# Redesigning a minibinder against a DUF4259 domain-containing protein

The target is a DUF4259 domain-containing protein from a Gammaproteobacteria bacterium.

Target sequence: MSGVGSWDPEASAIDDELLGQLMAVREQLEDSDLGLEPEVVTRLAGCMRSGAEAWQDAAAAHDDEELVTLIQVLTVAEAKLQGCEAGAQSPVIALAAELRRRHAYPDDLTAWIKAHTTNRFLPHGSLLDKL

Starting binder sequence: MSKIYELLEVFYEILQEYIFTYRDTPENRKKLREIIRKELVKLKKEIKKEGVKVEEILKAIDKFDKEIDNLNYAEMLEKFFDMAKEIYNILRN

Predicted starting complex, target first:
Amino acid sequence: MSGVGSWDPEASAIDDELLGQLMAVREQLEDSDLGLEPEVVTRLAGCMRSGAEAWQDAAAAHDDEELVTLIQVLTVAEAKLQGCEAGAQSPVIALAAELRRRHAYPDDLTAWIKAHTTNRFLPHGSLLDKL
Amino acid sequence: MSKIYELLEVFYEILQEYIFTYRDTPENRKKLREIIRKELVKLKKEIKKEGVKVEEILKAIDKFDKEIDNLNYAEMLEKFFDMAKEIYNILRN
């Protein structure tokens, strides 16, 4: 049996269909369910803790703008969708690292994440709020 | 009391920015530990200056300093939260 954080294709598949569905809702980030069908939310919840390598591998073919969109969608999904809390395994960390490797991380993205995250492992408000 | 809290807030911001910016590699962990230790020197200096419960707070800091030698980013941040919470509780009482 694989340990915590290991790739599990049956329970946590990150495929192009899921990524496409996530990118498609970037205009609906203010909605409580992001406009995602419950089946998609359930599938996403199974993927949120897959770890950095899995998310980097799944997103490798996507361009810089698509990665920014995924970061924004995933930041809000962690905050709003039941079961999507990811803590230190947040896909946002992995995708941000890829954008930085590409020298493509937008100047304003960290401030955006800070304004939308509830995850203390992402840029967030005051330390006292996290204790 | 408020100065120590301000230093902890700045410390936290520095940790977050580094961890979010640089990949979690052995080389970058070593650099992060160097950054952490510089911030700990500042914190210890302010704690000694204020003179309130100095030994108790320094013990919490020294524990954290020892714990981070073999930790990845997430583990270092968790230990930082443990230290900060302990210091906050000491100063509040």
């Amino acid at each position: 049996m694989s340990g915590v954080g290991s790739w599990d294709p049956e329970a946590s598949a990150i495929d192009d269909e899921l990524l496409g569905q996530l990118m498609a809702v970037r205009e609906q980030l203010e909605d409580s369910d992001l406009g995602l069908e419950p089946e998609v939310v359930t599938r996403l919840a199974g993927c949120m803790r897959s770890g950095a390598e899995a998310w980097q591998d799944a997103a490798a073919a996507h361009d810089d703008e698509e990665l920014v969109t995924l970061i924004q969608v995933l930041t809000v999904a962690e905050a709003k969708l039941q079961g999507c809390e990811a803590g230190a395994q947040s896909p946002v960390i992995a995708l941000a690292a890829e954008l930085r490797r590409r020298h493509a991380y937008p100047d304003d993205l960290t401030a955006w994440i800070k304004a939308h995250t509830t995850n203390r492992f992402l840029p967030h408000g005051s330390l006292l709020d996290k204790l | 009391m408020s100065k120590i809290y301000e230093l902890l807030e700045v410390f936290y911001e520095i940790l977050q920015e580094y961890i979010f910016t640089y990949r979690d590699t052995p080389e970058n962990r070593k650099k992060l530990r160097e950054i952490i230790r510089k911030e700990l020197v500042k914190l210890k200096k302010e704690i000694k200056k204020e003179g309130v419960k100095v030994e108790e707070i320094l013990k919490a800091i020294d524990k954290f300093d020892k714990e981070i030698d073999n930790l990845n980013y997430a583990e270092m941040l968790e230990k930082f939260f443990d230290m900060a919470k302990e210091i906050y509780n000491i100063l509040r009482n």

Every structure and every outcome described here is computed, and no experiment has yet tested any of them.

## 1. Phe81 to Gln

The first substitution is in helix 4 of the binder, where Phe81 lies against three target residues: Arg120 and Leu127, both in loops, and Lys130 in a helix. Glutamine is shorter than phenylalanine, and it replaces an aromatic ring with a polar amide.

The predicted outcome of Phe81 to Gln is a plain loss of binding to the target. The starting design remains the reference. The model finds no dependable placement for this variant, so no contacts can be assigned to Gln81. A likely reason is the loss of the broad aromatic surface that Phe81 offers to its mixed neighbours, one greasy and two positively charged.

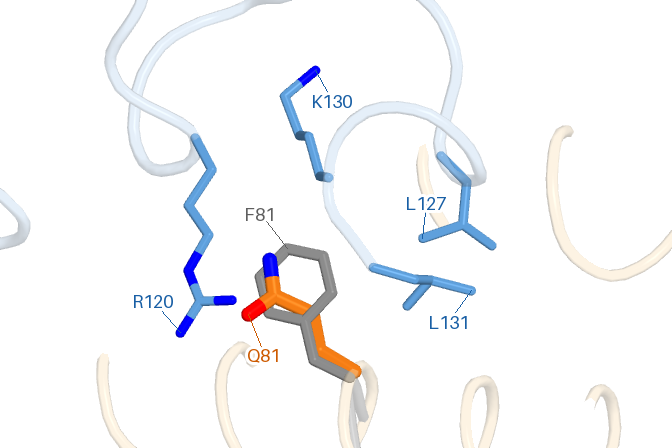
Phe81 to Gln, with the variant laid onto the earlier design's pose; the old side chain is gray, the new one orange, and target residues Arg120, Leu127, Lys130 and Leu131 are blue. Only one of the repeated predictions is pictured each time, with dashes for its possible hydrogen bonds; the discussion ignores those that don't recur across predictions.

## 2. Thr21 to Arg

Thr21 is in helix 1 of the binder and rests against Arg100, in a helix of the target. The substitution puts a long, positively charged side chain where a small polar one was.

The Thr21 to Arg variant is expected to show binding on par with the reference, which therefore stays in place. Arg21 makes no lasting contact with the target. That fits simple electrostatics: arginine facing arginine has like charges and nothing to gain from closeness. The threonine's own contact seems to contribute little, since losing it carries no visible predicted cost.

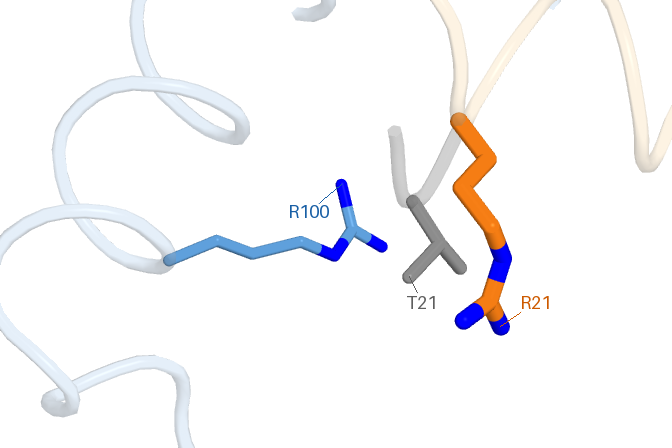
Thr21 to Arg, shown with target residue Arg100.

## 3. Glu78 to Ile

Glu78, in helix 4 of the binder, forms a salt bridge with the target's Arg120. Isoleucine cannot do that; it brings a branched, greasy side chain and no charge.

For the Glu78 to Ile variant, predicted binding to the target persists essentially unchanged, and the reference is kept. Ile78 makes only a marginal contact with the target's Phe121, and the salt bridge is gone. One reading is that this salt bridge is worth little overall, perhaps because the attraction is offset by the cost of stripping water from two charged groups.

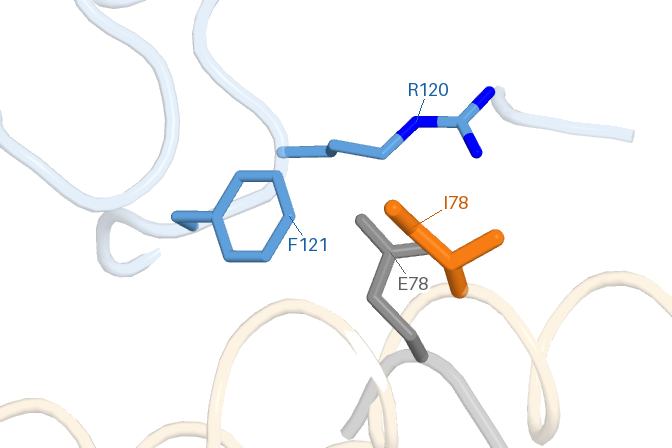
Glu78 to Ile, shown with target residues Arg120 and Phe121.

## 4. Leu8 to Val

Leu8 is in helix 1 of the binder and only grazes Leu127 of the target. Valine is also hydrophobic, but it is one carbon shorter and branches closer to the backbone.

The predicted outcome of Leu8 to Val is a plain loss of binding to the target, so the reference does not change. No trustworthy arrangement of the complex emerges for this variant, and its contacts cannot be read. The slight contact made by Leu8 does not account for the result. The substitution may instead disturb packing inside the binder, but the contacts cannot show this.

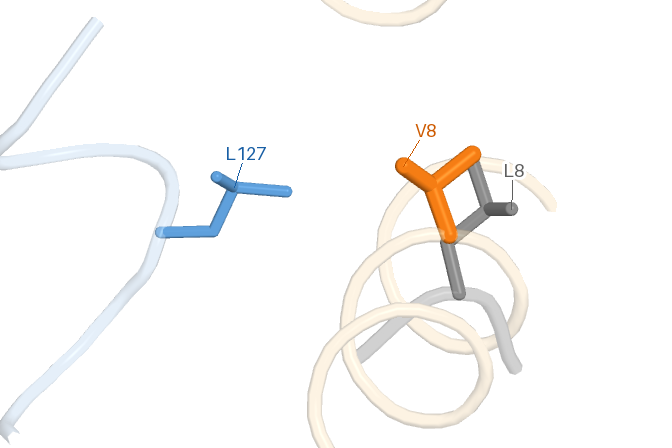
Leu8 to Val, shown with target residue Leu127.

## 5. Phe81 to Ala

This substitution returns to Phe81 in helix 4, which in the reference still packs against Arg120, Leu127 and Lys130 of the target. Alanine removes nearly the whole side chain without adding polarity.

The Phe81 to Ala variant is predicted to show plainly weaker binding than the reference, which is retained. Here too the model cannot place the binder with any certainty, so Ala81 has no contacts to report. The inference is straightforward: a single methyl group cannot cover the surface that the aromatic ring covers.

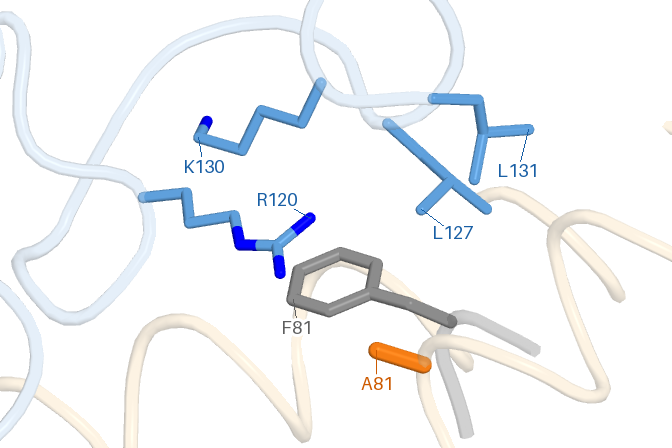
Phe81 to Ala, with the variant laid onto the earlier design's pose, shown with target residues Arg120, Leu127, Lys130 and Leu131.

## 6. Glu9 to Gln

Glu9, in helix 1 of the binder, is richly connected. It hydrogen-bonds to Ser126 of the target, packs against Ser126 and Leu127, and its side chain also hydrogen-bonds to the backbone of Leu127 and Leu128. Glutamine has almost the same shape but no negative charge.

For the Glu9 to Gln variant, predicted binding to the target stays about the same, and the reference carries on. Gln9 keeps a hydrogen bond to the backbone of Leu127. Elsewhere, the binder's Ala74 now packs against Ala88 of the target, while its Phe20 loses contact with Val92, Tyr105 and Ile113. The likely reason for the steady result is that a neutral polar side chain can still hydrogen-bond to the target's backbone, so the charge itself is not essential.

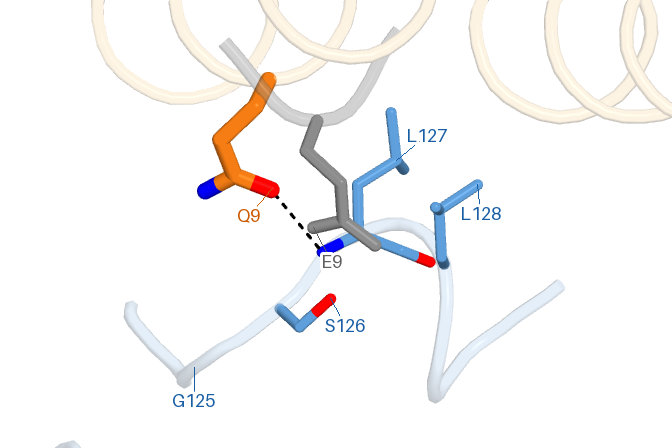
Glu9 to Gln, shown with target residues Gly125, Ser126, Leu127 and Leu128.

## 7. Asn93 to Gln

Asn93 is the last residue of the binder, in a loop, and it has no lasting contact with the target. Glutamine carries the same amide group on a side chain one carbon longer.

The outcome of Asn93 to Gln is predicted to be no real change in binding to the target, and the reference stands. Gln93 also makes no lasting contact. A conservative swap at a chain end that does not engage the target would be expected to matter little.

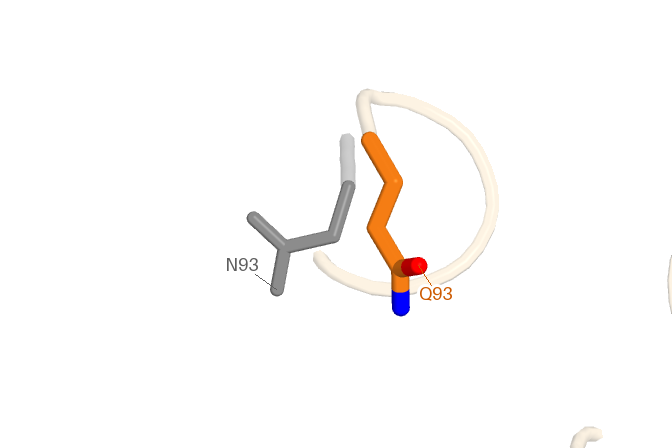
Asn93 to Gln, where no target residue is close enough to be drawn.

## 8. Glu9 to Leu

Glu9 is now replaced by leucine. In the reference, the glutamate still has its hydrogen bonds to Ser126 and to the backbone of Leu127 and Leu128, along with its packing on Ser126 and Leu127. Leucine is similar in size but entirely nonpolar.

The Glu9 to Leu variant is expected to show plainly weaker binding than the reference, which is kept. The modelled complex is too uncertain for any contact of Leu9 to be read. Because a leucine side chain cannot hydrogen-bond, the probable cause is that polar groups on the target lose their partner.

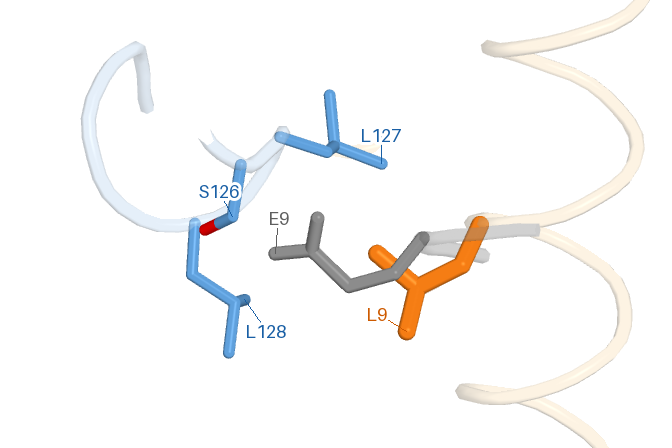
Glu9 to Leu, shown with target residues Ser126, Leu127 and Leu128.

## 9. Phe20 to Leu

Phe20, in helix 1 of the binder, reaches into a largely hydrophobic patch of the target, packing against Val92, Ile93, Ala96, Tyr105, Ile113, Leu122 and Pro123. Leucine is still hydrophobic but smaller, and it is not aromatic.

For the Phe20 to Leu variant, predicted binding to the target plainly improves, and this variant becomes the new reference. Leu20 packs against Ala96, Ala97 and Arg100, all in a target helix. Several other contacts shift as well. The binder's Ala74 now packs against Ala88 and Gln89, and its Arg23 comes close to the like-charged Arg101. Glu9 loses its hydrogen bond to Ser126, Gln16 loses one to the backbone of Leu122, and Thr21 no longer packs against Arg100. A more compact hydrophobic side chain may let the binder settle better here, although it touches fewer residues itself.

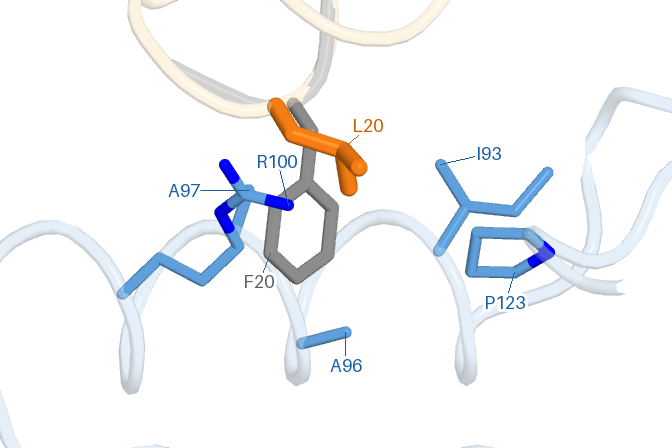
Phe20 to Leu, with the old binder laid onto the new pose, shown with target residues Ile93, Ala96, Ala97, Arg100 and Pro123.

## 10. Lys85 to Glu

The reference now carries Leu20, and the next substitution falls at Lys85 in helix 4 of the binder. This lysine lies near Arg120 of the target, so two positive charges face each other. Glutamate reverses the charge on the binder's side.

The outcome of Lys85 to Glu is a plain predicted gain in binding to the target, and the reference now carries both Leu20 and Glu85. Glu85 forms a salt bridge with Arg120. The likely reason is electrostatic: a repulsive pair becomes an attractive one.

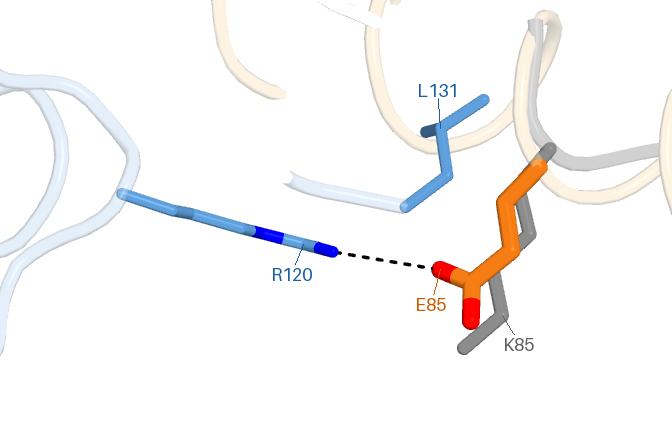
Lys85 to Glu, shown with target residues Arg120 and Leu131.

## 11. Leu77 to Ala

Leu77, in helix 4 of the binder, packs against Ala88 and Phe121, two loop residues of the target. Alanine keeps the nonpolar character but gives up most of the bulk.

The Leu77 to Ala variant is predicted to show plainly weaker binding than the reference, which is unchanged. Ala77 still touches Phe121 but no longer reaches Ala88. Around it, the binder's Phe81 gains a contact with Leu131, and Ala74 loses its packing on Gln89. The inference is that the smaller side chain buries too little hydrophobic surface.

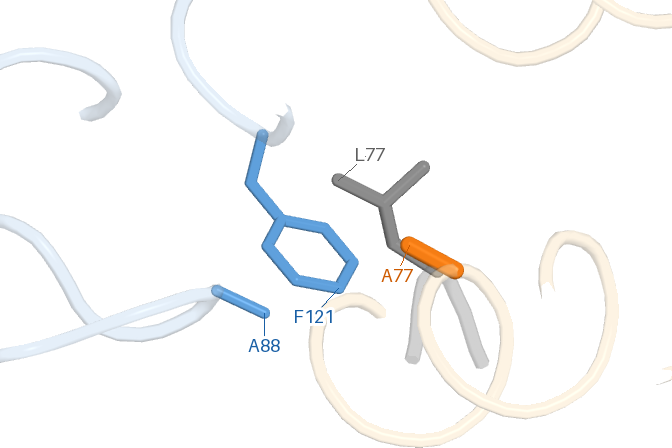
Leu77 to Ala, shown with target residues Ala88 and Phe121.

## 12. Phe81 to Leu

In the current reference, Phe81 packs against four target residues: Arg120, Phe121, Leu127 and Lys130. Leucine retains hydrophobicity and a fair amount of bulk, so what this substitution chiefly removes is the aromatic ring.

For the Phe81 to Leu variant, predicted binding to the target deteriorates by a large margin, and the reference is retained. The model offers no pose that can be relied on, so Leu81 has no contacts to describe. Since leucine is itself greasy, hydrophobicity alone does not seem to be enough; the wide, flat ring probably matters at this site.

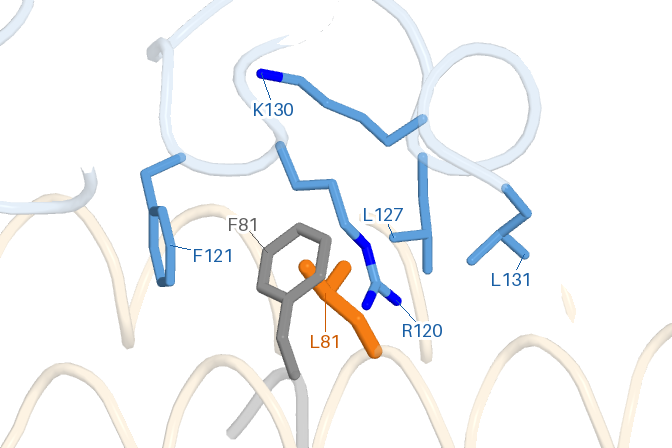
Phe81 to Leu, shown with target residues Arg120, Phe121, Leu127, Lys130 and Leu131.

## 13. Tyr12 to Glu

Tyr12, in helix 1 of the binder, plays two parts. It packs against Leu127 and Lys130 of the target, and it hydrogen-bonds to Lys130. Glutamate could in principle pair with the lysine's charge, but it has no ring.

The predicted outcome of Tyr12 to Glu is a large loss of binding to the target, and the reference holds. No credible placement is found, so it is unknown whether Glu12 would meet Lys130 at all. A plausible reason is that a charged side chain poorly replaces an aromatic one beside Leu127.

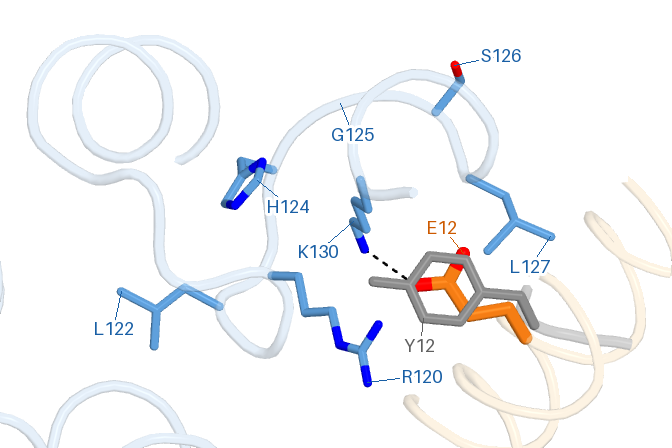
Tyr12 to Glu, shown with target residues Arg120, Leu122, His124, Gly125, Ser126, Leu127 and Lys130.

## 14. Leu20 to Trp

Leu20, introduced earlier in helix 1, packs in the present reference against Ala97, Arg100 and Pro123 of the target. Tryptophan is much larger and aromatic.

The Leu20 to Trp variant is expected to show far weaker binding than the reference, which does not change. Trp20 is not short of contacts: it packs against Ile93, Ala96, Arg100 and Pro123. The one loss seen elsewhere is at the binder's Tyr5, which no longer packs against Leu128. These contacts do not explain so large a drop. Excess bulk is a reasonable suspicion, but no more than that.

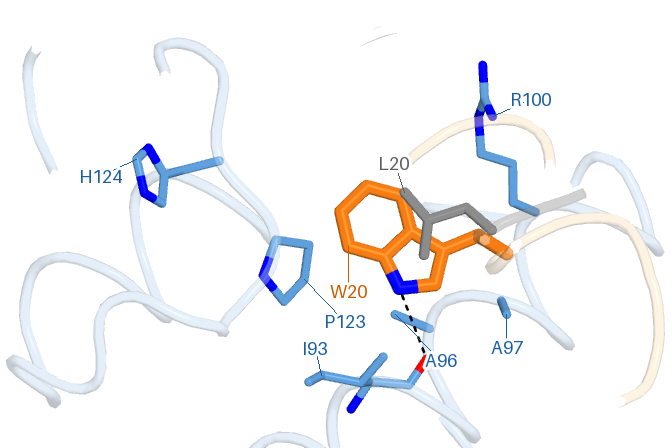
Leu20 to Trp, shown with target residues Ile93, Ala96, Ala97, Arg100, Pro123 and His124.

## 15. Leu20 to Lys

The same leucine, with its packing on Ala97, Arg100 and Pro123, is now exchanged for lysine, which is long, flexible and positively charged.

For the Leu20 to Lys variant, predicted binding to the target deteriorates severely, and the reference is again kept. The complex cannot be modelled with assurance, leaving Lys20 without readable contacts. The chemistry offers a likely reason: a positive charge is poorly suited to a spot lined by alanine and proline and bordered by an arginine.

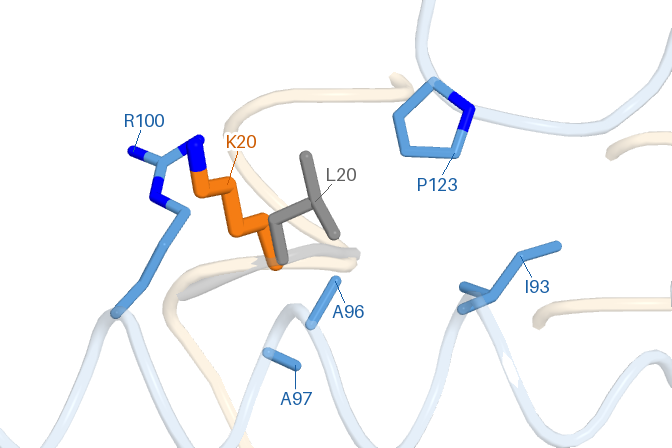
Leu20 to Lys, with the variant laid onto the earlier design's pose, shown with target residues Ile93, Ala96, Ala97, Arg100 and Pro123.

## 16. Arg23 to Thr

Arg23 is in the loop that follows helix 1 of the binder. In the reference it hydrogen-bonds to Gln56 of the target and forms a salt bridge with Asp57, while also lying near the like-charged Arg101. Threonine is short and neutral.

The outcome of Arg23 to Thr is predicted to be a large loss of binding to the target, so the reference remains. No firm pose is available, and Thr23 cannot be assigned any contacts. Probably the threonine is too short to replace the arginine's polar contacts, and it has no charge to offer Asp57.

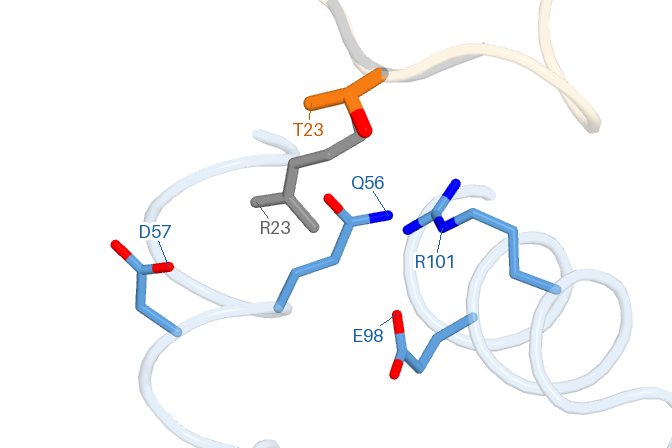
Arg23 to Thr, with the variant laid onto the earlier design's pose, shown with target residues Gln56, Asp57, Glu98 and Arg101.

## 17. Gln16 to Met

Gln16, in helix 1 of the binder, has only faint contact with the target's Leu122, Pro123, His124 and Lys130. Methionine is about as long, but nonpolar and flexible.

The Gln16 to Met variant is predicted to show plainly stronger binding than the reference, and it takes over as the new one. Met16 packs against Pro123. At the same time, the binder's Arg23 loses its salt bridge with Asp57. The likely benefit is that a hydrophobic side chain suits the proline better than an amide that was hardly engaged.

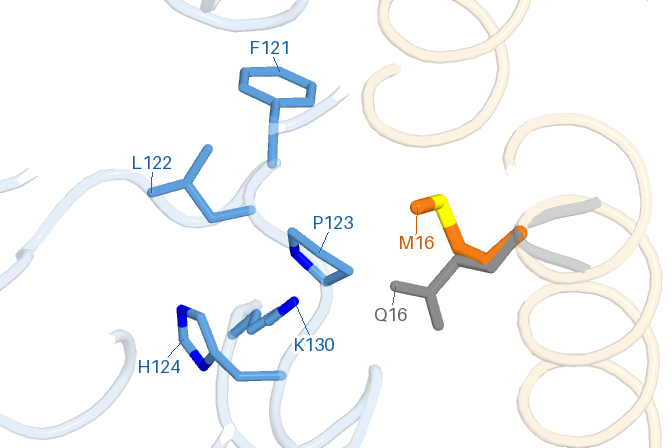
Gln16 to Met, shown with target residues Phe121, Leu122, Pro123, His124 and Lys130.

## The overall best design

The best design overall is this last variant, which combines Met16, Leu20 and Glu85. It is predicted to bind far better than the starting design.

Final binder sequence: MSKIYELLEVFYEILMEYILTYRDTPENRKKLREIIRKELVKLKKEIKKEGVKVEEILKAIDKFDKEIDNLNYAEMLEKFFDMAEEIYNILRN

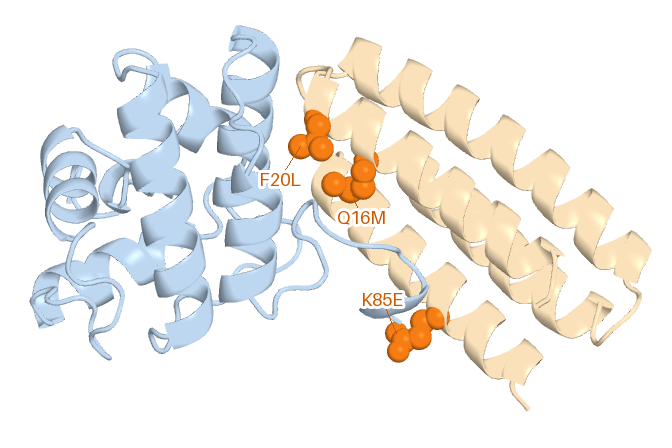
The whole final complex, with the target in pale blue, the binder in pale orange, and the side chains that differ from the start as orange spheres.

## What this target wants from a binder

The predictions favor a binder that lays two helices across the target's loop residues 120 to 127 and the helical residues nearby. Position 81 on helix 4 appears to need phenylalanine: glutamine, alanine and leucine all fare worse there, so neither polarity nor plain greasiness is a substitute. Position 12 favors tyrosine over glutamate, and position 77 favors leucine over alanine.

Position 20 favors a mid-sized hydrophobic side chain. Leucine does better than phenylalanine, whereas tryptophan and lysine are both strongly disfavored, so great bulk and positive charge are best avoided. Position 16, beside Pro123, favors methionine over glutamine.

Position 9 favors a side chain that can hydrogen-bond to the target's backbone. Glutamate and glutamine are predicted to serve about equally well, and leucine does not. Near Arg120, position 85 favors a negative charge over a positive one. Not every salt bridge counts, however, since position 78 tolerates isoleucine in place of glutamate.

Two positions call for caution. Arg23 looks important when threonine replaces it, yet the final design does without its salt bridge to Asp57, so what the arginine contributes is unsettled. Leu8 is best left alone, for reasons the contacts do not reveal. Positions 21 and 93 tolerate the single changes tried there and offer little apparent leverage.